Minibinder mutations against an Lcl C-terminal domain-containing protein

The target is an Lcl C-terminal domain-containing protein from Gammaproteobacteria.

Target sequence: MKKLITALALAAASQTAMAAQECSIDIAKSAPNSRYDYSAQGTVTDLKTGLTWMRCPVGMRWNTAQQACSGTADQVTWQSALLTAQQIRDESGNHALHNFAQKKQWRLPNIKELVALTEHACFGPAMNGTAFASGYTVETGDLKGYIWSNTPSGDGQGIMTFDSVNGEVYNYSHSAQNSTFSMLLVTDEQ

Starting binder sequence: KKRIIYDSDDDDPQLYILDFLDKYPIDKPFRIKREDGKVYVFDENDNLLATATGKRGDIEVNF

Co-folded model of the target and the binder:
């Protein structure tokens, strides 16, 4: 009598948690589509704040034909993020994002500017899905959706970051040199 | 436990809690989380330090 033991390899759920943005119907939208003015060049202007944002994190590339971000976002230390933003602004430099969308003054956002992007009704991302989801499609448990700010913590010992997936703020004491996160750039320039 | 009406220019609970923490800083790692229209501040040991209840400037602190 022979027992056939079939080890059914359960298909490891290769389901990436690439589920669409999830939104509560019980919470009013704080960042609806009507809040944003789009350019074909890969920027969006937030009409509530007057700020213009790159739609792609640094390291990705705006694809005008697809109206979407392509590639992979850079993950950089905070010092590298500040240096990169400076290099983008440098009139004598050759950074590929210099003069992006005819804007010169691209910078890191402060934490309040990032938090103002929060769509309180939603997560995955916790930002307007049309404006930002192409650059911020993140998998469950992935730190790639964290965004550097230029805001030190109130005690001066950490750097505040924004979790674009959950719309959350983390204060990272003493780890700023070793942590790597994405850069989302903003300008006041009209 | 204390309940505070913090005078803020913003009605977004994440923004007015950040304004409050700028004035009354926490000198250790913390997280600001959101759930069901409310905002919560935790330390690194998951102790609840503050809640912004959704109404403008309405903060409950646990210190």
């Amino acid at each position: 009598m022979k027992k056939l033991i079939t080890a059914l390899a359960l298909a490891a759920a290769s389901q990436t948690a690439m589920a669409a943005q999830e939104c509560s119907i019980d919470i009013a939208k704080s960042a609806p589509n009507s809040r944003y003015d789009y350019s074909a060049q890969g920027t969006v202007t937030d009409l509530k704040t007057g700020l213009t944002w790159m739609r792609c994190p640094v390291g990705m590339r705006w694809n005008t034909a697809q109206q979407a971000c392509s590639g992979t976002a850079d993950q950089v230390t905070w010092q590298s993020a500040l240096l990169t933003a400076q290099q983008i602004r440098d009139e004598s430099g050759n950074h590929a994002l210099h003069n992006f969308a005819q804007k010169k003054q691209w910078r890191l956002p402060n934490i309040k500017e990032l938090v103002a992007l929060t769509e309180h009704a939603c997560f995955g991302p916790a930002m307007n899905g049309t404006a930002f989801a192409s650059g911020y499609t993140v998998e469950t448990g992935d730190l790639k959706g964290y965004i550097w700010s230029n805001t030190p913590s109130g005690d001066g010992q950490g750097i505040m970051t924004f979790d674009s997936v959950n719309g959350e703020v983390y204060n990272y004491s003493h780890s700023a040199q070793n942590s790597t996160f994405s850069m989302l750039l903003v300008t006041d320039e009209q | 436990k204390k309940r505070i009406i913090y005078d803020s220019d913003d009605d977004d609970p994440q923004l007015y809690i950040l304004d409050f923490l700028d004035k009354y800083p926490i000198d250790k790692p913390f997280r600001i989380k959101r759930e069901d229209g409310k905002v919560y501040v935790f330390d690194e040991n998951d102790n609840l330090l503050a809640t912004a209840t959704g109404k403008r400037g309405d903060i409950e602190v646990n210190f």

All structures here are computer models, and every effect on binding is predicted from their interfaces rather than measured.

1. Asp10Glu + Phe30Tyr outperforms the starting binder in silico and becomes the parent sequence. On binder strand 2, Tyr30 keeps phenylalanine's packing and backbone hydrogen bond with target Asn171, adds another hydrogen bond to it, and reaches target Met160. Loop position 10 has no steady contact either way, so the tyrosine is the likelier contributor, though it is not tested alone.

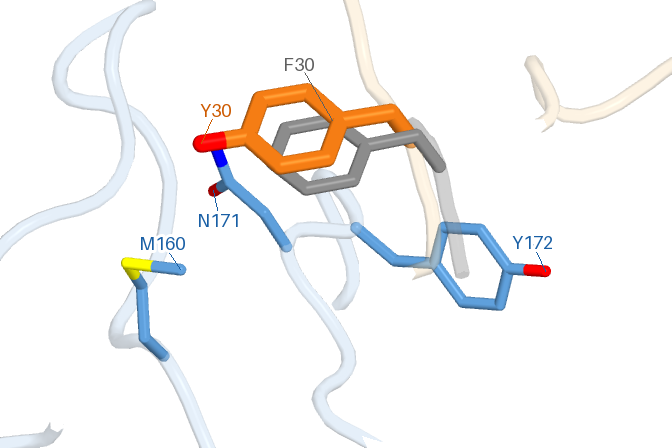
Phe30Tyr beside target Met160, Asn171 and Tyr172, with the old side chain gray, the new one orange and target residues blue. These views use one predicted model apiece and draw its polar contacts as dashes; the description keeps to bonds found in a majority of the models.

2. Lys33Leu + Arg34His is predicted to bind far worse than the parent sequence. Leu33 rests against target Glu168 as lysine does, but without a complementary charge. Arg34, also on strand 2, packs against target Thr118, His120 and Gly167 and hydrogen-bonds to the target backbone at His120, Cys122 and Asn166. The shorter histidine reaches only His120, which may explain the drop.

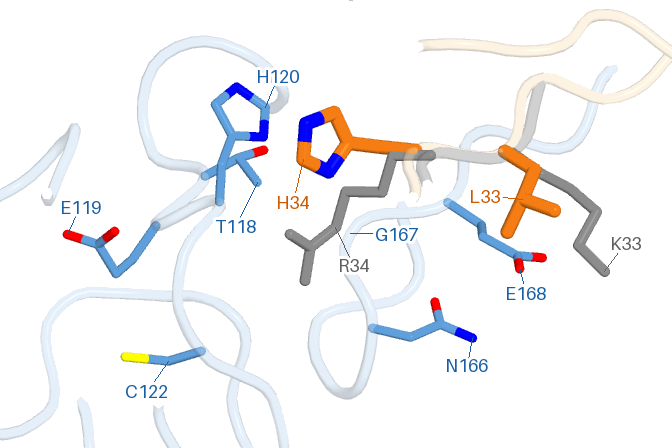
Arg34His and Lys33Leu with target Thr118, His120, Asn166 and Glu168.

3. Pro29Ala + Tyr30Asn underperforms in silico. Ala29 trades packing on target Tyr172 for a backbone hydrogen bond to target Asn171. Asn30 still hydrogen-bonds to Asn171 but no longer packs against it or target Met160, suggesting that polar contacts cannot replace the ring.

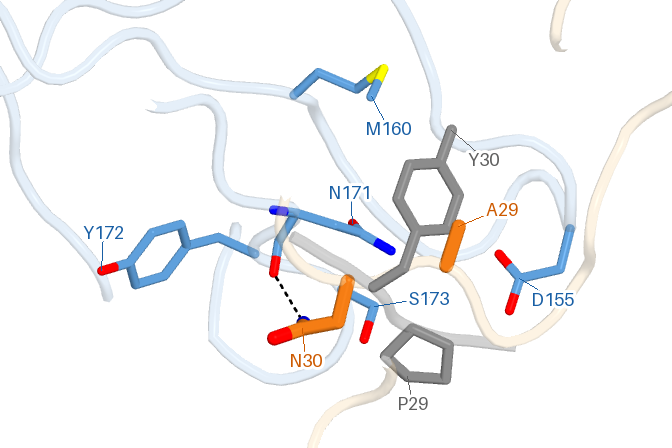
Tyr30Asn and Pro29Ala with target Met160, Asn171 and Tyr172.

4. Gln14Arg + Leu18Phe + Tyr30Leu + Arg34Asn is predicted to bind far worse, and no reliable placement emerges for the binder. In the parent sequence, Gln14 and Leu18 on helix 1 both cover target Val115, while Tyr30 and Arg34 hold strand 2 against the target. Both surfaces change at once, so no single mutation can be blamed.

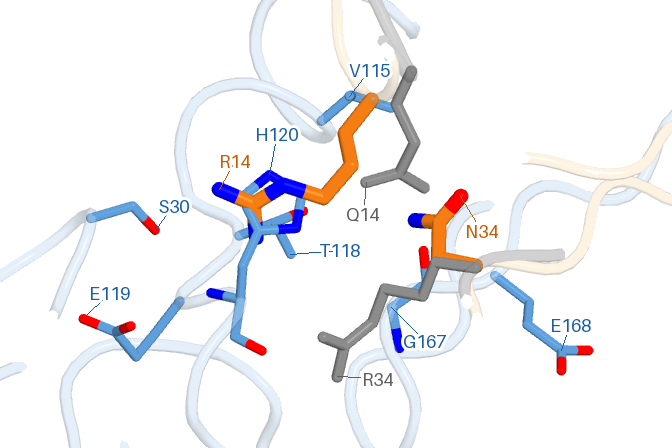
Arg34Asn and Gln14Arg, overlaid on the parent sequence's pose, with target Val115, His120 and Gly167.

5. Val39Ala + Thr53Ser + Gly57His outperforms the parent sequence in silico and replaces it. These positions, on strands 3, 4 and 5, have no steady target contact before or after. Elsewhere, binder Pro29 moves from target Tyr172 to Asp155 and Asn171, Arg34 gains a backbone hydrogen bond to target Glu168, and Tyr30 loses its hydrogen bonds to Asn171. These exchanges do not clearly explain the gain.

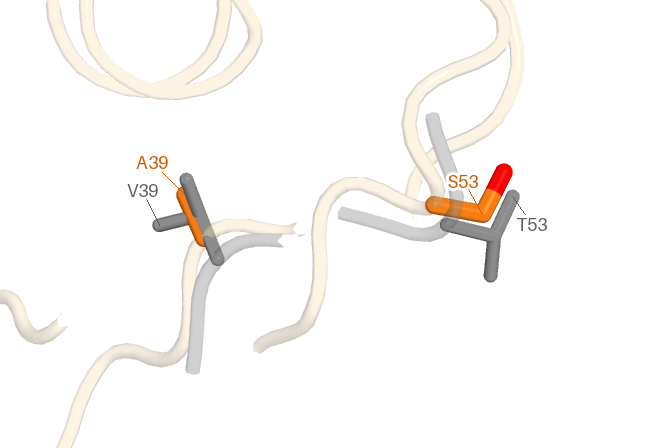
Val39Ala and Thr53Ser, with no target residue near enough to draw.

6. Tyr6Phe + Gln14Met is predicted to bind better and is carried forward. Position 6, on strand 1, stays off the interface. Met14 gives up glutamine's contacts with target Val115, His120 and Gly167 to pack against target Val169, a plausible match between nonpolar side chains. The pose shifts: binder Pro25 settles on target Gly154 and Asp155, Tyr30 regains its backbone bond, and Asp12 leaves target His120.

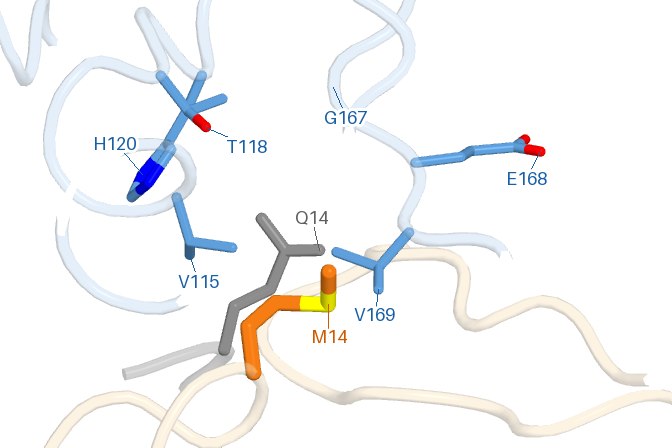
Gln14Met with target Val115, His120, Gly167 and Val169.

7. Leu15Ala + Pro25Ala underperforms by a wide margin in silico. Leu15 on helix 1 packs against target Lys112 and Val115, and loop residue Pro25 against target Gly154 and Asp155, whereas neither alanine holds a contact. The binder shifts, losing Tyr30's hold on target Asn171 and a salt bridge that Glu10 now makes with Lys112. Removing nonpolar bulk at two separate spots probably unseats it.

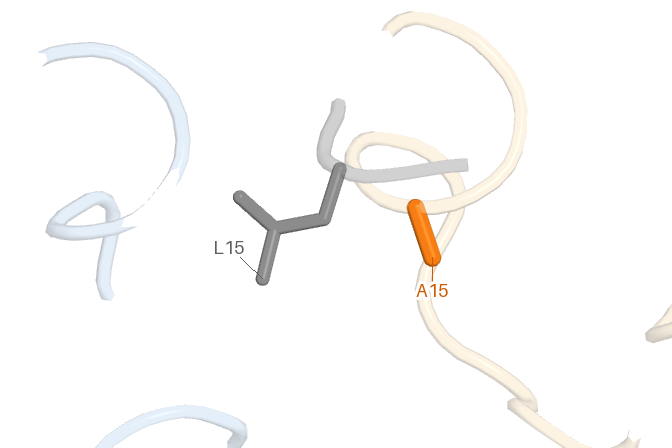
Leu15Ala, with the old binder overlaid on the new pose and no target residue near enough to draw.

8. Asp27Lys + Asn45Asp + Arg56Asp + Asp58Glu is predicted to bind better, making this mutant the parent sequence. Loop position 27 only grazes target Asp155 before and after, and the other three have no steady contact. Replacing a negative charge with a positive one near Asp155 could help, but the contacts themselves offer no explanation.

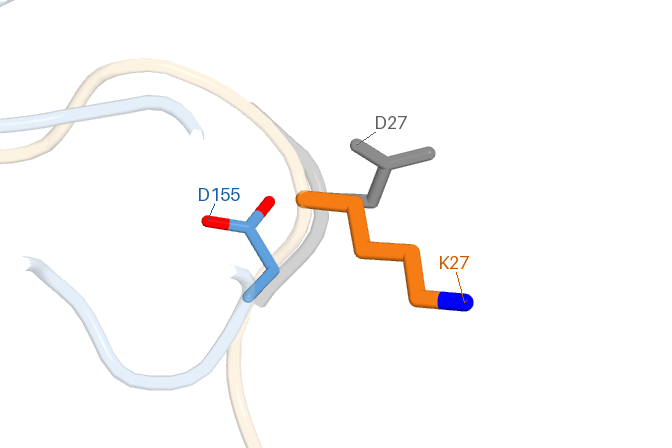
Asp27Lys beside target Asp155.

9. For Leu18Met + Leu21Gln + Ile32Leu, predicted binding is far worse, with no dependable pose. In the parent sequence, Leu18 packs on target Ile111, Leu21 brushes target Gly154, and Ile32 both packs and pairs backbones with target Val169. Glutamine makes a nonpolar helix position polar, and leucine lacks the β-branching that suits a strand. Either could matter, as could the more flexible methionine.

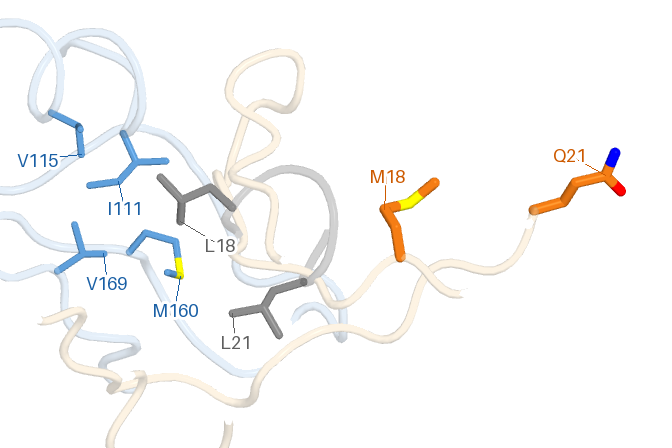
Leu18Met and Leu21Gln, overlaid on the parent sequence's pose, with target Ile111, Val115, Met160 and Val169.

10. Asp19Tyr + Arg34Tyr performs about the same in silico and is not kept. On helix 1, Tyr19 replaces a salt bridge to target Lys112 with packing, and Glu10's bridge also goes. Arg34 by now contacts only target His120, and tyrosine keeps that packing without the hydrogen bond. New contacts from binder Asp12 to His120 and Leu15 to target Ala116 may offset the losses.

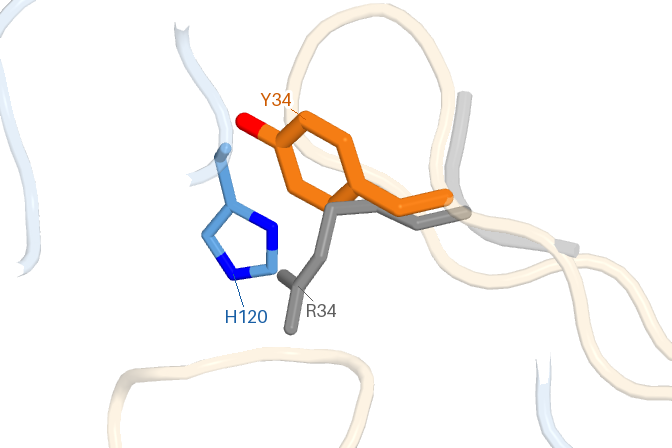
Arg34Tyr beside target His120.

11. Ile26Thr + Tyr30Asp is predicted to bind worse. Thr26 loses isoleucine's faint loop contacts with target Asp155 and Asn171, and the pose shifts. Asp30 keeps the backbone bond to Asn171 but none of the packing there or on target Met160. As with asparagine, a small polar side chain seems a poor substitute for the ring.

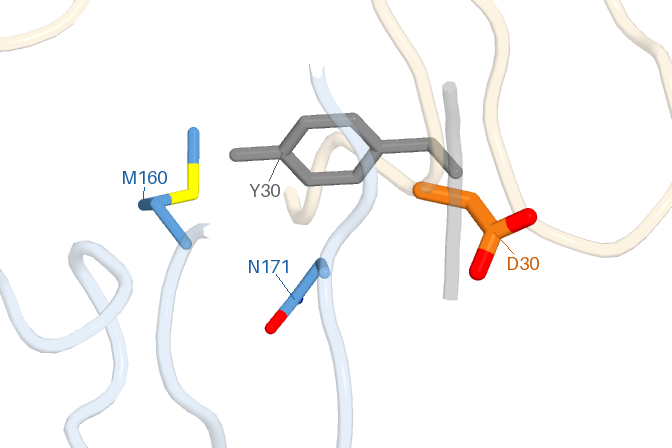
Tyr30Asp with target Met160 and Asn171.

12. Lys28Ser + Ile32Val leaves predicted binding essentially unchanged, and the parent sequence stays. Where lysine only skims target Asn171, loop residue Ser28 hydrogen-bonds to target Ser153, Asp155 and Asn171. Val32, still β-branched, preserves the packing and backbone bond with target Val169. The added hydrogen bonds bring no net gain, perhaps because they merely replace bonds to water.

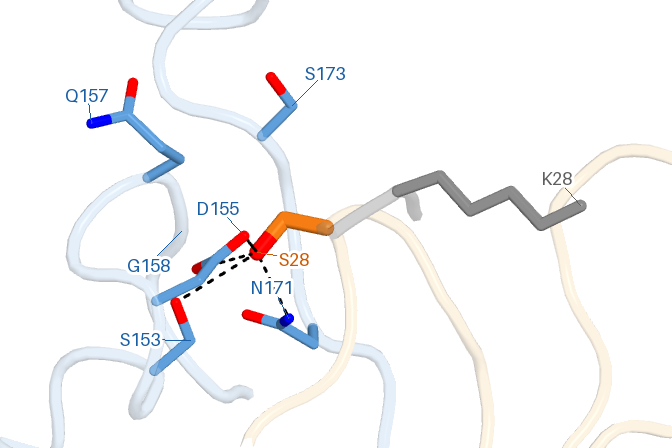
Lys28Ser with target Ser153, Asp155, Gln157 and Asn171.

13. Glu10Ala + Ile26Pro underperforms the parent sequence in silico. Ala10 cannot form the salt bridge to target Lys112, and Pro26 retains only a marginal contact with target Asp155. The missing charge may contribute, but mutant 10 loses that bridge without net cost, and both mutants replacing Ile26 fare worse, so the loop change is also suspect.

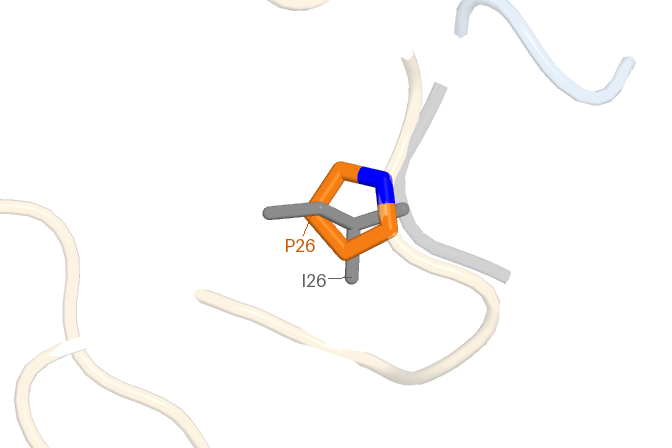
Ile26Pro, with no target residue near enough to draw.

14. Met14Tyr + Tyr30Phe + Arg31Lys + Arg34Lys is predicted to bind far worse. Tyr14 leaves target Val169 for Val115, His120 and Gly167, much like the original glutamine, while Phe30 keeps tyrosine's contacts. On strand 2, Lys31 still packs on target Tyr170 but loses the salt bridge to target Glu168, and Lys34 loses the hydrogen bond to His120. Lysine may be unable to reproduce arginine's bonding geometry, though the contacts only partly explain so large a drop.

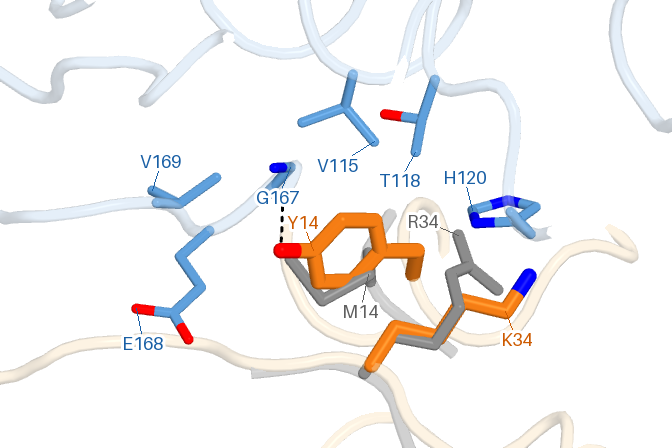
Met14Tyr and Arg34Lys with target Val115, His120, Gly167 and Val169.

15. Leu15Val + Leu18Val + Leu21Ile + Arg31Glu underperforms in silico and adopts a different pose. Helix 1 abandons target Ile111, Lys112 and Val115, with Val18 landing on target Trp78, Asn150 and Pro152, and Ile21 on target Leu82. Glu31 hydrogen-bonds to target Ser175. The shorter valines probably fit the original patch poorly, and glutamate would repel arginine's partner, target Glu168.

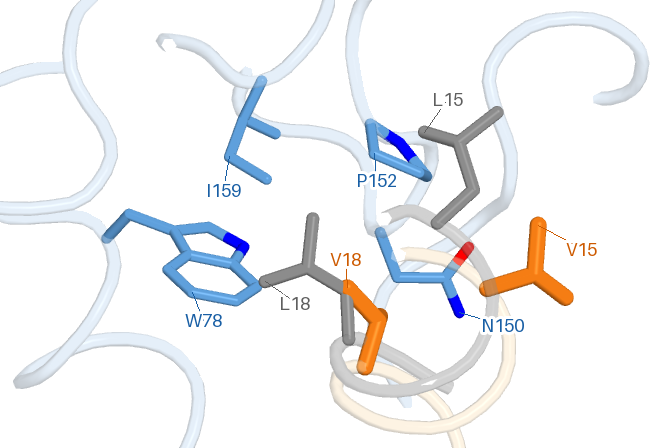
Leu18Val and Leu15Val, with the old binder overlaid on the new pose, beside target Trp78, Asn150 and Pro152.

16. Pro25Ser + Pro29Glu + Arg31Tyr + Lys33Glu is predicted to bind worse. Ser25 loses the packing on target Gly154 and Asp155, and Tyr31 keeps target Tyr170 but loses the salt bridge to target Glu168. Glu29 gains hydrogen bonds yet sits near Asp155, while Glu33 lies against Glu168. These like charges may drive the shift in pose, which pulls Tyr30 off target Asn171.

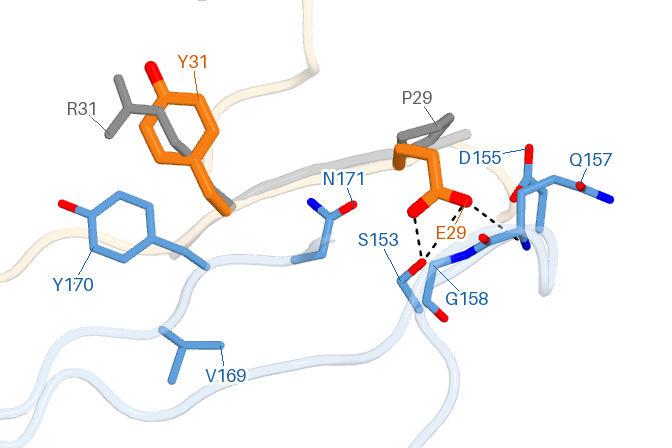
Pro29Glu and Arg31Tyr, with the old binder overlaid on the new pose, beside target Ser153, Asp155, Tyr170 and Asn171.

The best design is mutant 8, which also carries the mutations of mutants 1, 5 and 6. It is predicted to bind far better than the starting binder, with a confidently modelled interface.

Final binder sequence: KKRIIFDSDEDDPMLYILDFLDKYPIKKPYRIKREDGKAYVFDEDDNLLATASGKDHEIEVNF

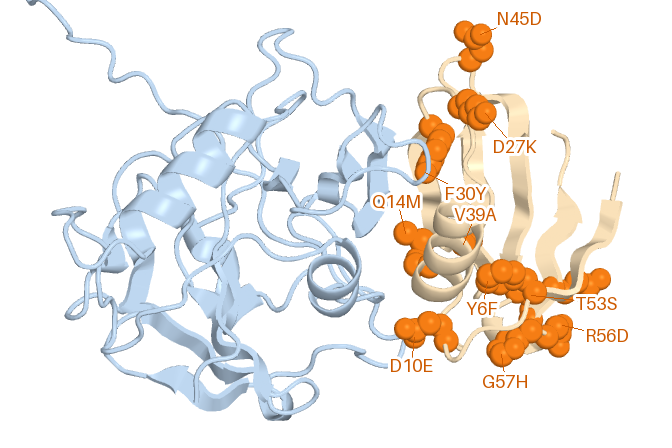
The final complex, with the target pale blue, the binder pale orange and side chains that differ from the start as orange spheres.

The predictions favor a binder strand that pairs backbones with target Val169 and Asn171. It does best with an aromatic ring at 30, preferably tyrosine, against target Met160, and isoleucine or valine at 32. Arg31 and Lys33 complement target Glu168, and position 34 suits arginine or perhaps tyrosine against target His120. On helix 1, the models favor nonpolar Met14, Leu15 and Leu18 covering target Val169, Val115 and Ile111. Binder Pro25 supplies packing on target Gly154 and Asp155. Acidic residues at 10 and 19 pair with target Lys112, although packing may be able to substitute.

Because every mutant combines mutations, these preferences remain inferences. They argue against shrinking the helix leucines, replacing Pro25 or Ile26, putting small polar residues at 30, and placing negative charges near target Asp155 or Glu168.